Substitutions in a minibinder against a DUF1801 domain-containing protein

The binder covers a surface of strands and loops on a bacterial DUF1801 domain-containing protein, where aromatic side chains and a methionine lie among charged and polar groups. It is an 83-residue helical minibinder that meets this surface mainly through its third and fourth helices. All structures and binding effects described here are predicted by computation, and none is measured.

Target sequence: MISAMMARLTGEPATMWGPSIVGFGRYAYTYDSGRSGEMCRIGFSPRKAELVLYVLNGVEDQSATLDRLGKHKSGKGCLYIKKLADVDLTVVEELVADKIARMDAQYPR

Starting binder sequence: SKKAEQEEEKKIKSILNGVKAVVKKAKSSGKVDYAKSGAKIAKAAKKMGVNVSDSDLVDLAKNYAKIEDADRAYVYLYNMINQ

Co-folded model of the target and the binder:
């Protein structure tokens, strides 16, 4: 469900980032040394006890959207969901689309 | 293996926690010797069997100070170590 949603909304296939992140798309960024790093534009991590969705930005107030979501916990940049049945998938899709739009504005394709 | 992956993950998180602590100190005090802090983190990493350079850790710390994206920093470290 989440993988298909992120693949559809990004138009990109799933790839692994580090040991646990299923990511979609990629962008490059630079360090002061001139070295490049790369990261997925959006992704999720399927954990034993929960799903981690990398859809929050920490810069904008997303509380109004999160209030409509259902059961969750928030961290910096990430959203923790124990079961998809606890949340409104329409709101999840809204968060995913918002993250993709923000990434596209900051790192044009 | 799963056990080896879990051990590597613990080591990378430990190194990243060191980087986060340097950045927290820099933001709270305004005065941090990044070169000295990077060297300390690199020395601790070597004791865990992980070779990362002082300069790469300073680079990472300065970047994390600008954009506090822990997952991106983790991926960067993971790739550096597994190259």
């Amino acid at each position: 469900m989440i993988s298909a949603m992120m693949a559809r909304l990004t138009g990109e296939p799933a790839t692994m980032w580090g040991p646990s992140i299923v990511g979609f798309g990629r962008y490059a960024y630079t360090y002061d040394s001139g070295r490049s790093g790369e990261m997925c534009r959006i992704g999720f991590s399927p954990r034993k006890a929960e799903l981690v969705l990398y859809v929050l930005n920490g810069v904008e107030d997303q509380s109004a959207t999160l209030d409509r979501l259902g059961k969750h916990k928030s961290g910096k940049g990430c959203l923790y969901i124990k079961k998809l049945a606890d949340v409104d998938l329409t709101v999840v899709e809204e968060l995913v689309a918002d993250k993709i739009a923000r990434m596209d504005a900051q790192y044009p394709r | 293996s799963k056990k080896a992956e879990q051990e590597e993950e613990k080591k990378i998180k430990s190194i990243l926690n060191g980087v986060k602590a340097v950045v927290k100190k820099a933001k709270s005090s305004g005065k941090v010797d990044y070169a000295k802090s990077g060297a300390k983190i690199a020395k601790a990493a070597k004791k865990m069997g992980v070779n990362v350079s002082d300069s790469d850790l300073v680079d990472l710390a300065k970047n994390y100070a600008k954009i506090e994206d822990a997952d991106r920093a983790y991926v960067y470290l993971y790739n550096m170590i597994n190259q």

At the start, binder helix 3 gathers Asp59, Leu60 and Asn63 around target Tyr31, while its Asp56 and Lys66 form salt bridges with target Arg35 and Asp32. In the following loop, binder Glu68 pairs with target Lys76. Helix 4 lies across a patch that includes target Trp17, Pro19, Tyr29, Met39 and Tyr54.

Design 1. Predicted affinity for the target after L60W+R72L is reduced. In the starting binder, Leu60 on helix 3 rests against target Tyr31, and Arg72 on helix 4 lies against target Tyr29 and Met39. The variant cannot be placed reliably on the target, so its contacts are unknown. Tryptophan may be too bulky, or leucine may lack the reach of arginine, but the two effects cannot be separated. The starting design is kept.

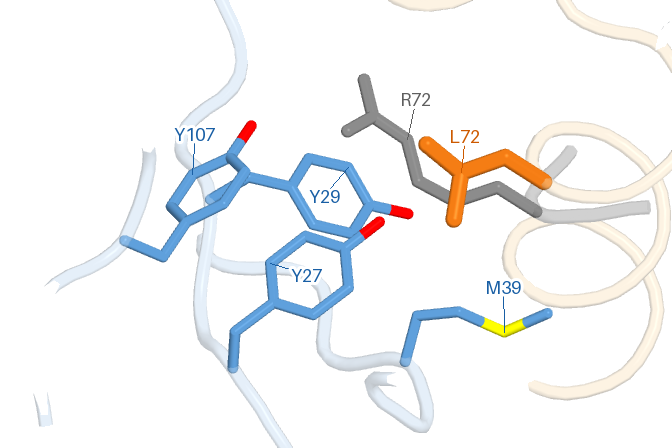
R72L with the variant laid onto the earlier pose, showing the old side chain in gray, the new one in orange, and target Tyr27, Tyr29, Met39 and Tyr107 in blue. Only one of the repeated predictions is pictured each time, with dashes for its possible hydrogen bonds; the discussion ignores those that don't recur across predictions.

Design 2. Due to Y76K+N79Q, the modelled interaction is reinforced. On binder helix 4, Tyr76 contacts target Tyr31 and Gly37, whereas Lys76 lies against target Tyr29 and Met39, a plausible home for its long aliphatic stem. Binder Asn79 has no steady partner, but Gln79 hydrogen-bonds to the backbone of target Glu38 and, through its own backbone, to target Arg35. The binder also shifts: its Ala65 backbone bonds to target Lys76 and its Asp69 pairs with target Arg47, while its Leu60, Lys66 and Asp71 each give up a contact. Neither substitution can be credited alone, and both are carried forward.

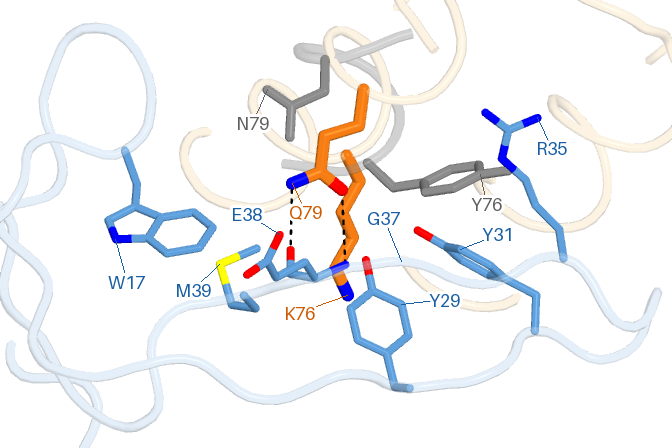
Y76K+N79Q with target Tyr29, Tyr31, Arg35, Gly37, Glu38 and Met39.

Design 3. Grafting A61L onto the best design so far is predicted to loosen its grip on the target. Position 61 on binder helix 3 makes no lasting target contact with either side chain, yet the pose moves. Binder Asp59 and Lys66 gain salt bridges, while the hydrogen bonds from Asp59 to the backbone of target Ser33 and from binder Ala65 to target Lys76 disappear. The larger leucine may act indirectly, by changing how the binder's helices fit together. Ala61 stays.

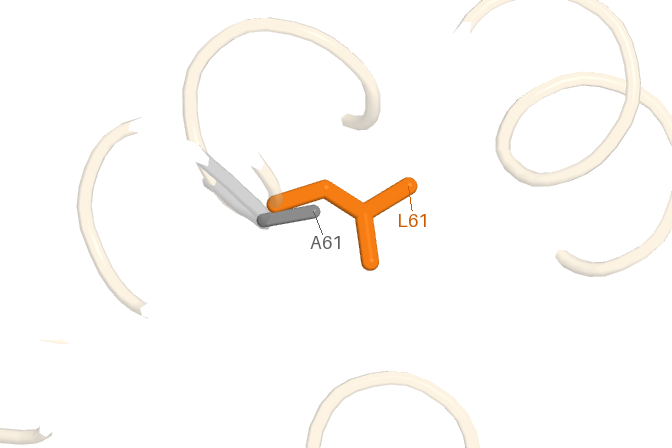
A61L with the old binder laid onto the new pose and no target residue close enough to draw.

Design 4. Should Y74V be adopted, the target is expected to be held more weakly. Both side chains at this helix 4 position touch target Pro19, but valine lacks the flat aromatic face that often suits a proline ring, and it is less favorable in a helix. Nearby, binder Asp69 loses its links to target Arg47 and Tyr54, although binder Asp71 picks up a hydrogen bond to that tyrosine. Poorer packing and this rearrangement may both contribute. Tyr74 is retained.

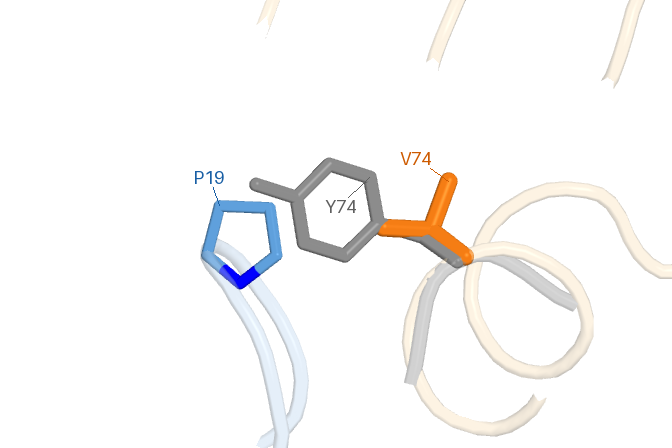
Y74V beside target Pro19.

Design 5. Computed affinity after N63Y is lower. Asn63 on binder helix 3 sits against target Tyr31, whereas the new tyrosine finds no stable contact with the target. The ring may be too large to occupy the same spot, so that a contact is surrendered with nothing in return. Design 2 remains the best design so far.

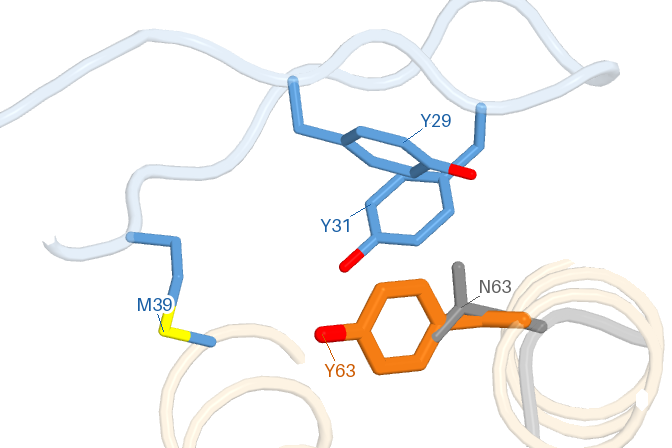
N63Y with target Tyr29, Tyr31 and Met39.

Design 6. Due to E9W+E68Y, the predicted interaction is undermined. Glu9 on binder helix 1 only grazes target Pro19, and tryptophan settles against it. In the binder loop, Glu68 has a marginal contact with target Lys76 that tyrosine does not keep. Binder Asp59, Ala65 and Asp69 also lose polar links. Removing a negative charge near the target lysine may cost more than the new packing returns, though neither change is tested alone. Both are dropped.

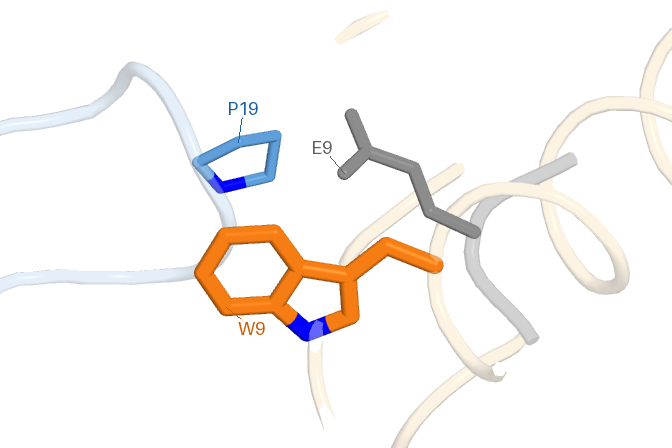
E9W beside target Pro19.

Design 7. Adding Y74M+M80Y to the best design so far greatly loosens its modelled grip. On binder helix 4, Met74 still touches target Pro19. Binder Met80 spans target Tyr31 and Arg35, but Tyr80 reaches only the arginine. Binder Lys76 gains contacts with target Tyr31, while binder Asp59 and Ala65 each lose a hydrogen bond. A ring may be preferable at position 74, as design 4 suggests, and a flexible chain at position 80. Neither substitution is kept.

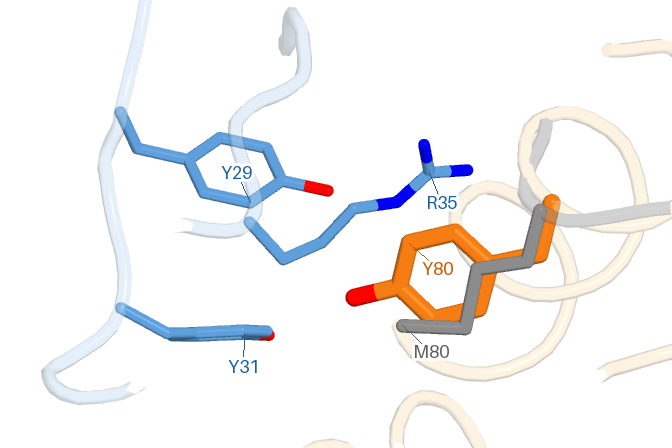
M80Y with target Tyr29, Tyr31 and Arg35.

Design 8. With D59Q adopted, the target is predicted to be held more tightly. Asp59 on binder helix 3 touches target Tyr31 and hydrogen-bonds to target Ser33. Gln59 keeps the tyrosine contact and bonds instead to the backbone of target Thr30 and Asp32. Its longer, neutral side chain can both donate and accept hydrogen bonds, which probably suits this exposed backbone. Binder Asp56 now engages target Tyr31 and Ser33, and binder Ile67 forms a backbone-to-backbone bond with target Gly77. Among the losses, binder Asn63 leaves target Tyr31 and binder Asp69 leaves target Arg47. D59Q is carried forward.

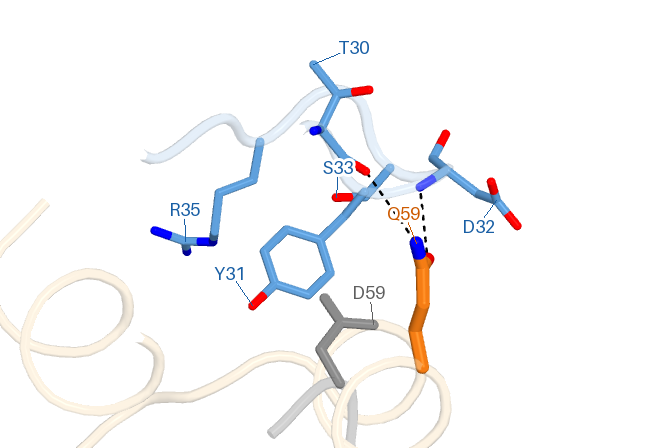
D59Q with target Thr30, Tyr31, Asp32, Ser33 and Arg35.

Design 9. Predicted affinity after E9Q is essentially unchanged. In the current pose, neither glutamate nor glutamine at this helix 1 position holds a contact with the target, so the charge appears to matter little. Design 8 remains the best design so far.

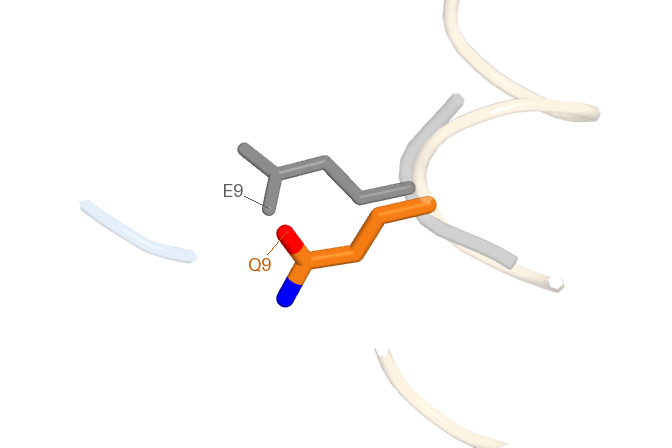
E9Q, with no target residue near enough to be shown.

Design 10. Due to D56L+L60E, the computed interaction is weakened. On binder helix 3, Leu56 lies against target Tyr31 and Arg35, but it cannot reproduce the aspartate's hydrogen bond to target Ser33 or its salt bridge with the arginine. Binder Glu60 adds a hydrogen bond to target Tyr31, which Leu60 only brushes. Elsewhere, binder Glu68 loses its salt bridge and binder Met80 leaves target Tyr31. Moving the acid one helical turn apparently fails to replace what it does at position 56, and the pair is set aside.

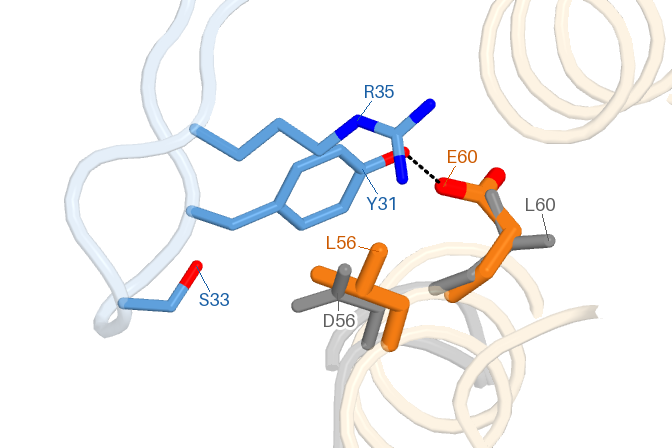
D56L+L60E with target Tyr31, Ser33 and Arg35.

Design 11. Grafting Q59K+R72L onto the best design so far weakens its predicted grip. Binder Lys59 keeps the contacts with target Thr30 and Tyr31 but loses the bond to the backbone of target Asp32. Binder Arg72 lies on target Met39 and Tyr54, close to the like charge of target Lys99. Leucine removes that charge, keeps the packing and adds target Ile21. However, binder Asp56 loses its salt bridge, and binder Ala65 and Ile67 lose their backbone bonds. These losses may outweigh any local benefit at position 72. Neither substitution is retained.

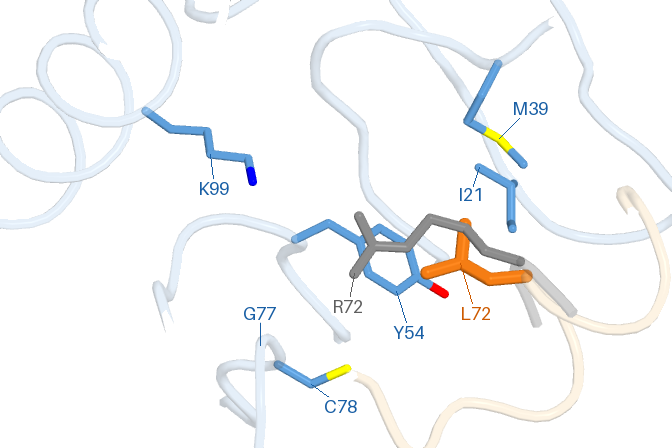
R72L with target Ile21, Met39, Tyr54 and Lys99.

Design 12. Should D71I+M80F be adopted, the target is expected to be held far more weakly. Both sites lie on binder helix 4. Asp71 touches target Ile21, pairs with target Arg47 and hydrogen-bonds to target Tyr54, while Met80 rests on target Tyr31 and Arg35. No dependable pose emerges for the variant, so any explanation is tentative. Isoleucine cannot make the aspartate's polar contacts, and phenylalanine again puts a rigid ring at position 80. Both are discarded.

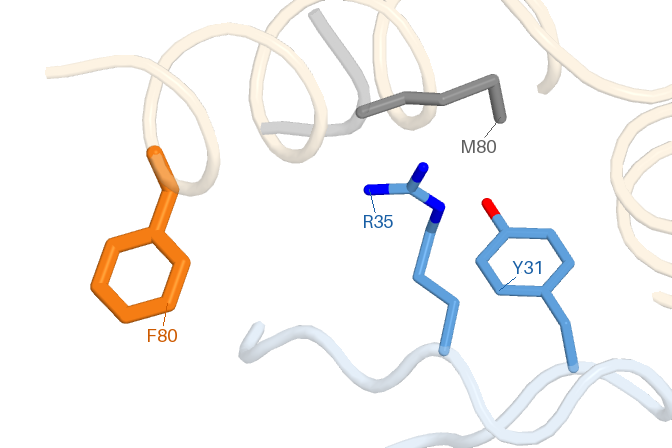
M80F laid onto the earlier pose, with target Tyr31 and Arg35.

Design 13. Modelled affinity after E68R+D69V is sharply reduced. In the binder loop, Glu68 forms a salt bridge with target Lys76, and Asp69 sits against target Tyr54 and Cys78. The variant's position on the target is too uncertain to assign contacts. Removing two acids and introducing a positive charge near a target lysine plausibly turns attraction into repulsion. The acidic loop stays.

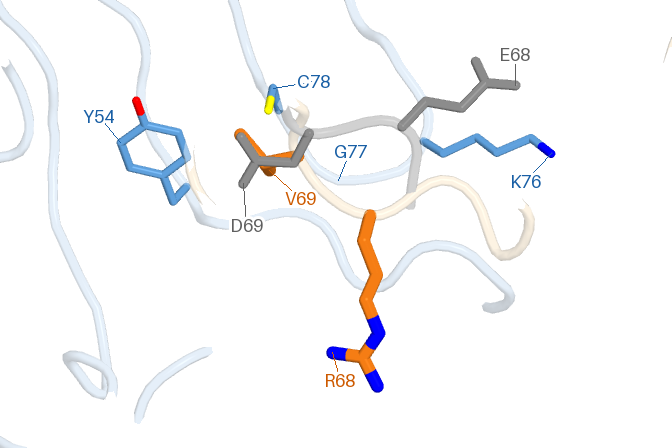
E68R+D69V laid onto the earlier pose, with target Tyr54, Lys76, Gly77 and Cys78.

Design 14. Due to D56W+Y74W, the predicted interaction is severely undermined. Before the change, binder Asp56 engages target Tyr31, Ser33 and Arg35, and binder Tyr74 covers target Pro19. The variant yields no trustworthy arrangement of the complex. Loss of the acid is a plausible cost, as in design 10, and either tryptophan could also crowd the interface. Design 8 is kept.

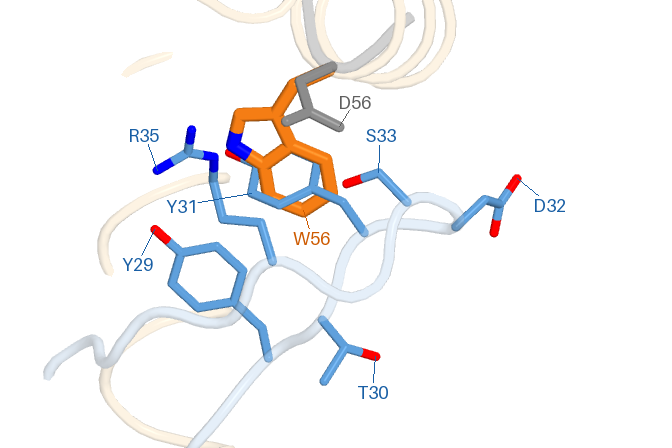
D56W laid onto the earlier pose, with target Tyr31, Asp32, Ser33 and Arg35.

Design 15. Grafting N63V+R72D onto the best design so far improves its computed grip. Binder position 63 has no steady target contact in this pose, as either asparagine or valine. Binder Asp72 still touches target Met39, gives up target Tyr54, and removes the positive charge near target Lys99. Binder Gln59 gains packing against target Asp32, and binder Lys76 gains a hydrogen bond to target Tyr27. An acid may suit this neighborhood better than arginine or the leucine of designs 1 and 11, but every change at position 72 comes with a second substitution, so its share is uncertain. Both substitutions are carried forward.

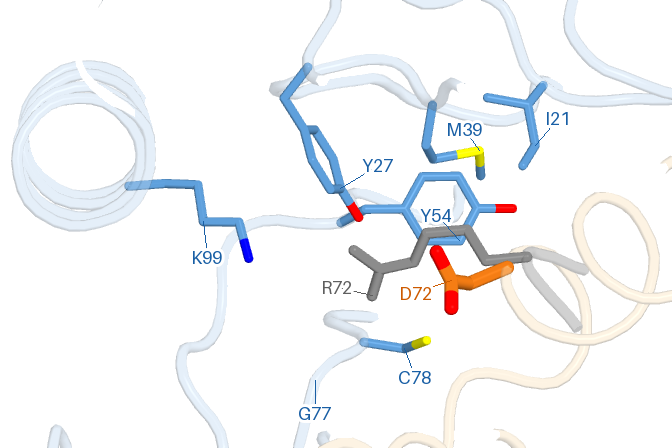
R72D with target Ile21, Tyr27, Met39, Tyr54 and Lys99.

Design 16. Should M80I be adopted, the target is predicted to be held less tightly. Binder Ile80 preserves methionine's contacts with target Tyr31 and Arg35, so the local contacts do not explain the result. Farther away, binder Ala65 and Glu68 lose their polar links to target Lys76, while binder Asp69 gains links to target Arg47 and Tyr54. The branched side chain may seat helix 4 a little differently. Met80 stays.

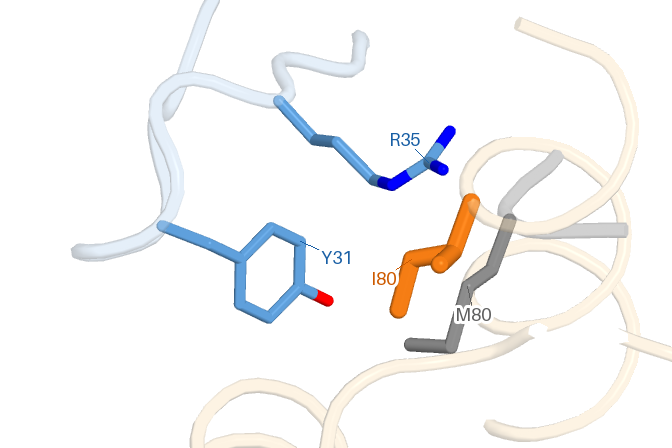
M80I with target Tyr31 and Arg35.

The best design overall is design 15, which carries D59Q+N63V+R72D+Y76K+N79Q. It is predicted to bind far better than the starting design, and its interface is modelled with confidence.

Final binder sequence: SKKAEQEEEKKIKSILNGVKAVVKKAKSSGKVDYAKSGAKIAKAAKKMGVNVSDSDLVQLAKVYAKIEDADDAYVKLYQMINQ

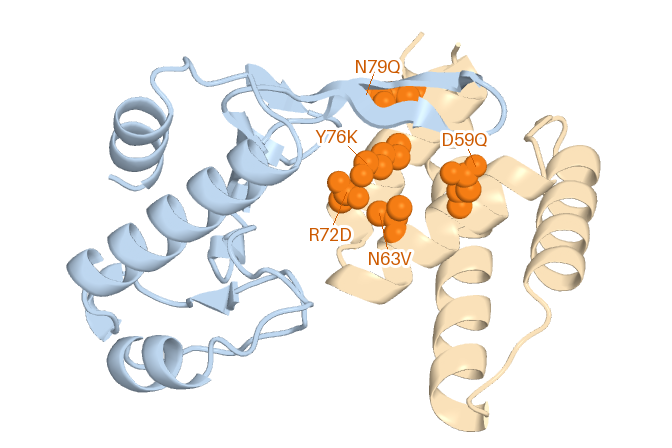
The whole final complex, with the target in pale blue, the binder in pale orange and the side chains that differ from the start as orange spheres.

On binder helix 3, the predictions favor polar side chains that also lie against target Tyr31: aspartate at position 56 for target Ser33 and Arg35, and glutamine at 59 for the backbone of target Asp32. The glutamine is the only gain traced to a single substitution. Around the binder loop, they favor backbone bonds from positions 65 and 67 to target Lys76 and Gly77, with acids at 68, 69 and 71 facing target Lys76, Tyr54 and Arg47.

Along binder helix 4, the favored design has tyrosine at 74 on target Pro19, valine at 75 (never varied) on target Trp17 and Met39, and flexible methionine at 80 against target Tyr31 and Arg35. It also has aspartate at 72 beside target Met39, lysine at 76 reaching target Tyr27 and Tyr29, and glutamine at 79 bonding to the backbone of target Glu38, although support for these three comes only from paired substitutions.

The predictions disfavor leucine at binder position 61, tyrosine at 63, and the tested replacements for binder Tyr74 and Met80. Pairs that remove the acids at 56, 68, 69 or 71 also fare worse. On this aromatic surface, modelled binding benefits more from well-placed polar side chains than from added hydrophobic bulk.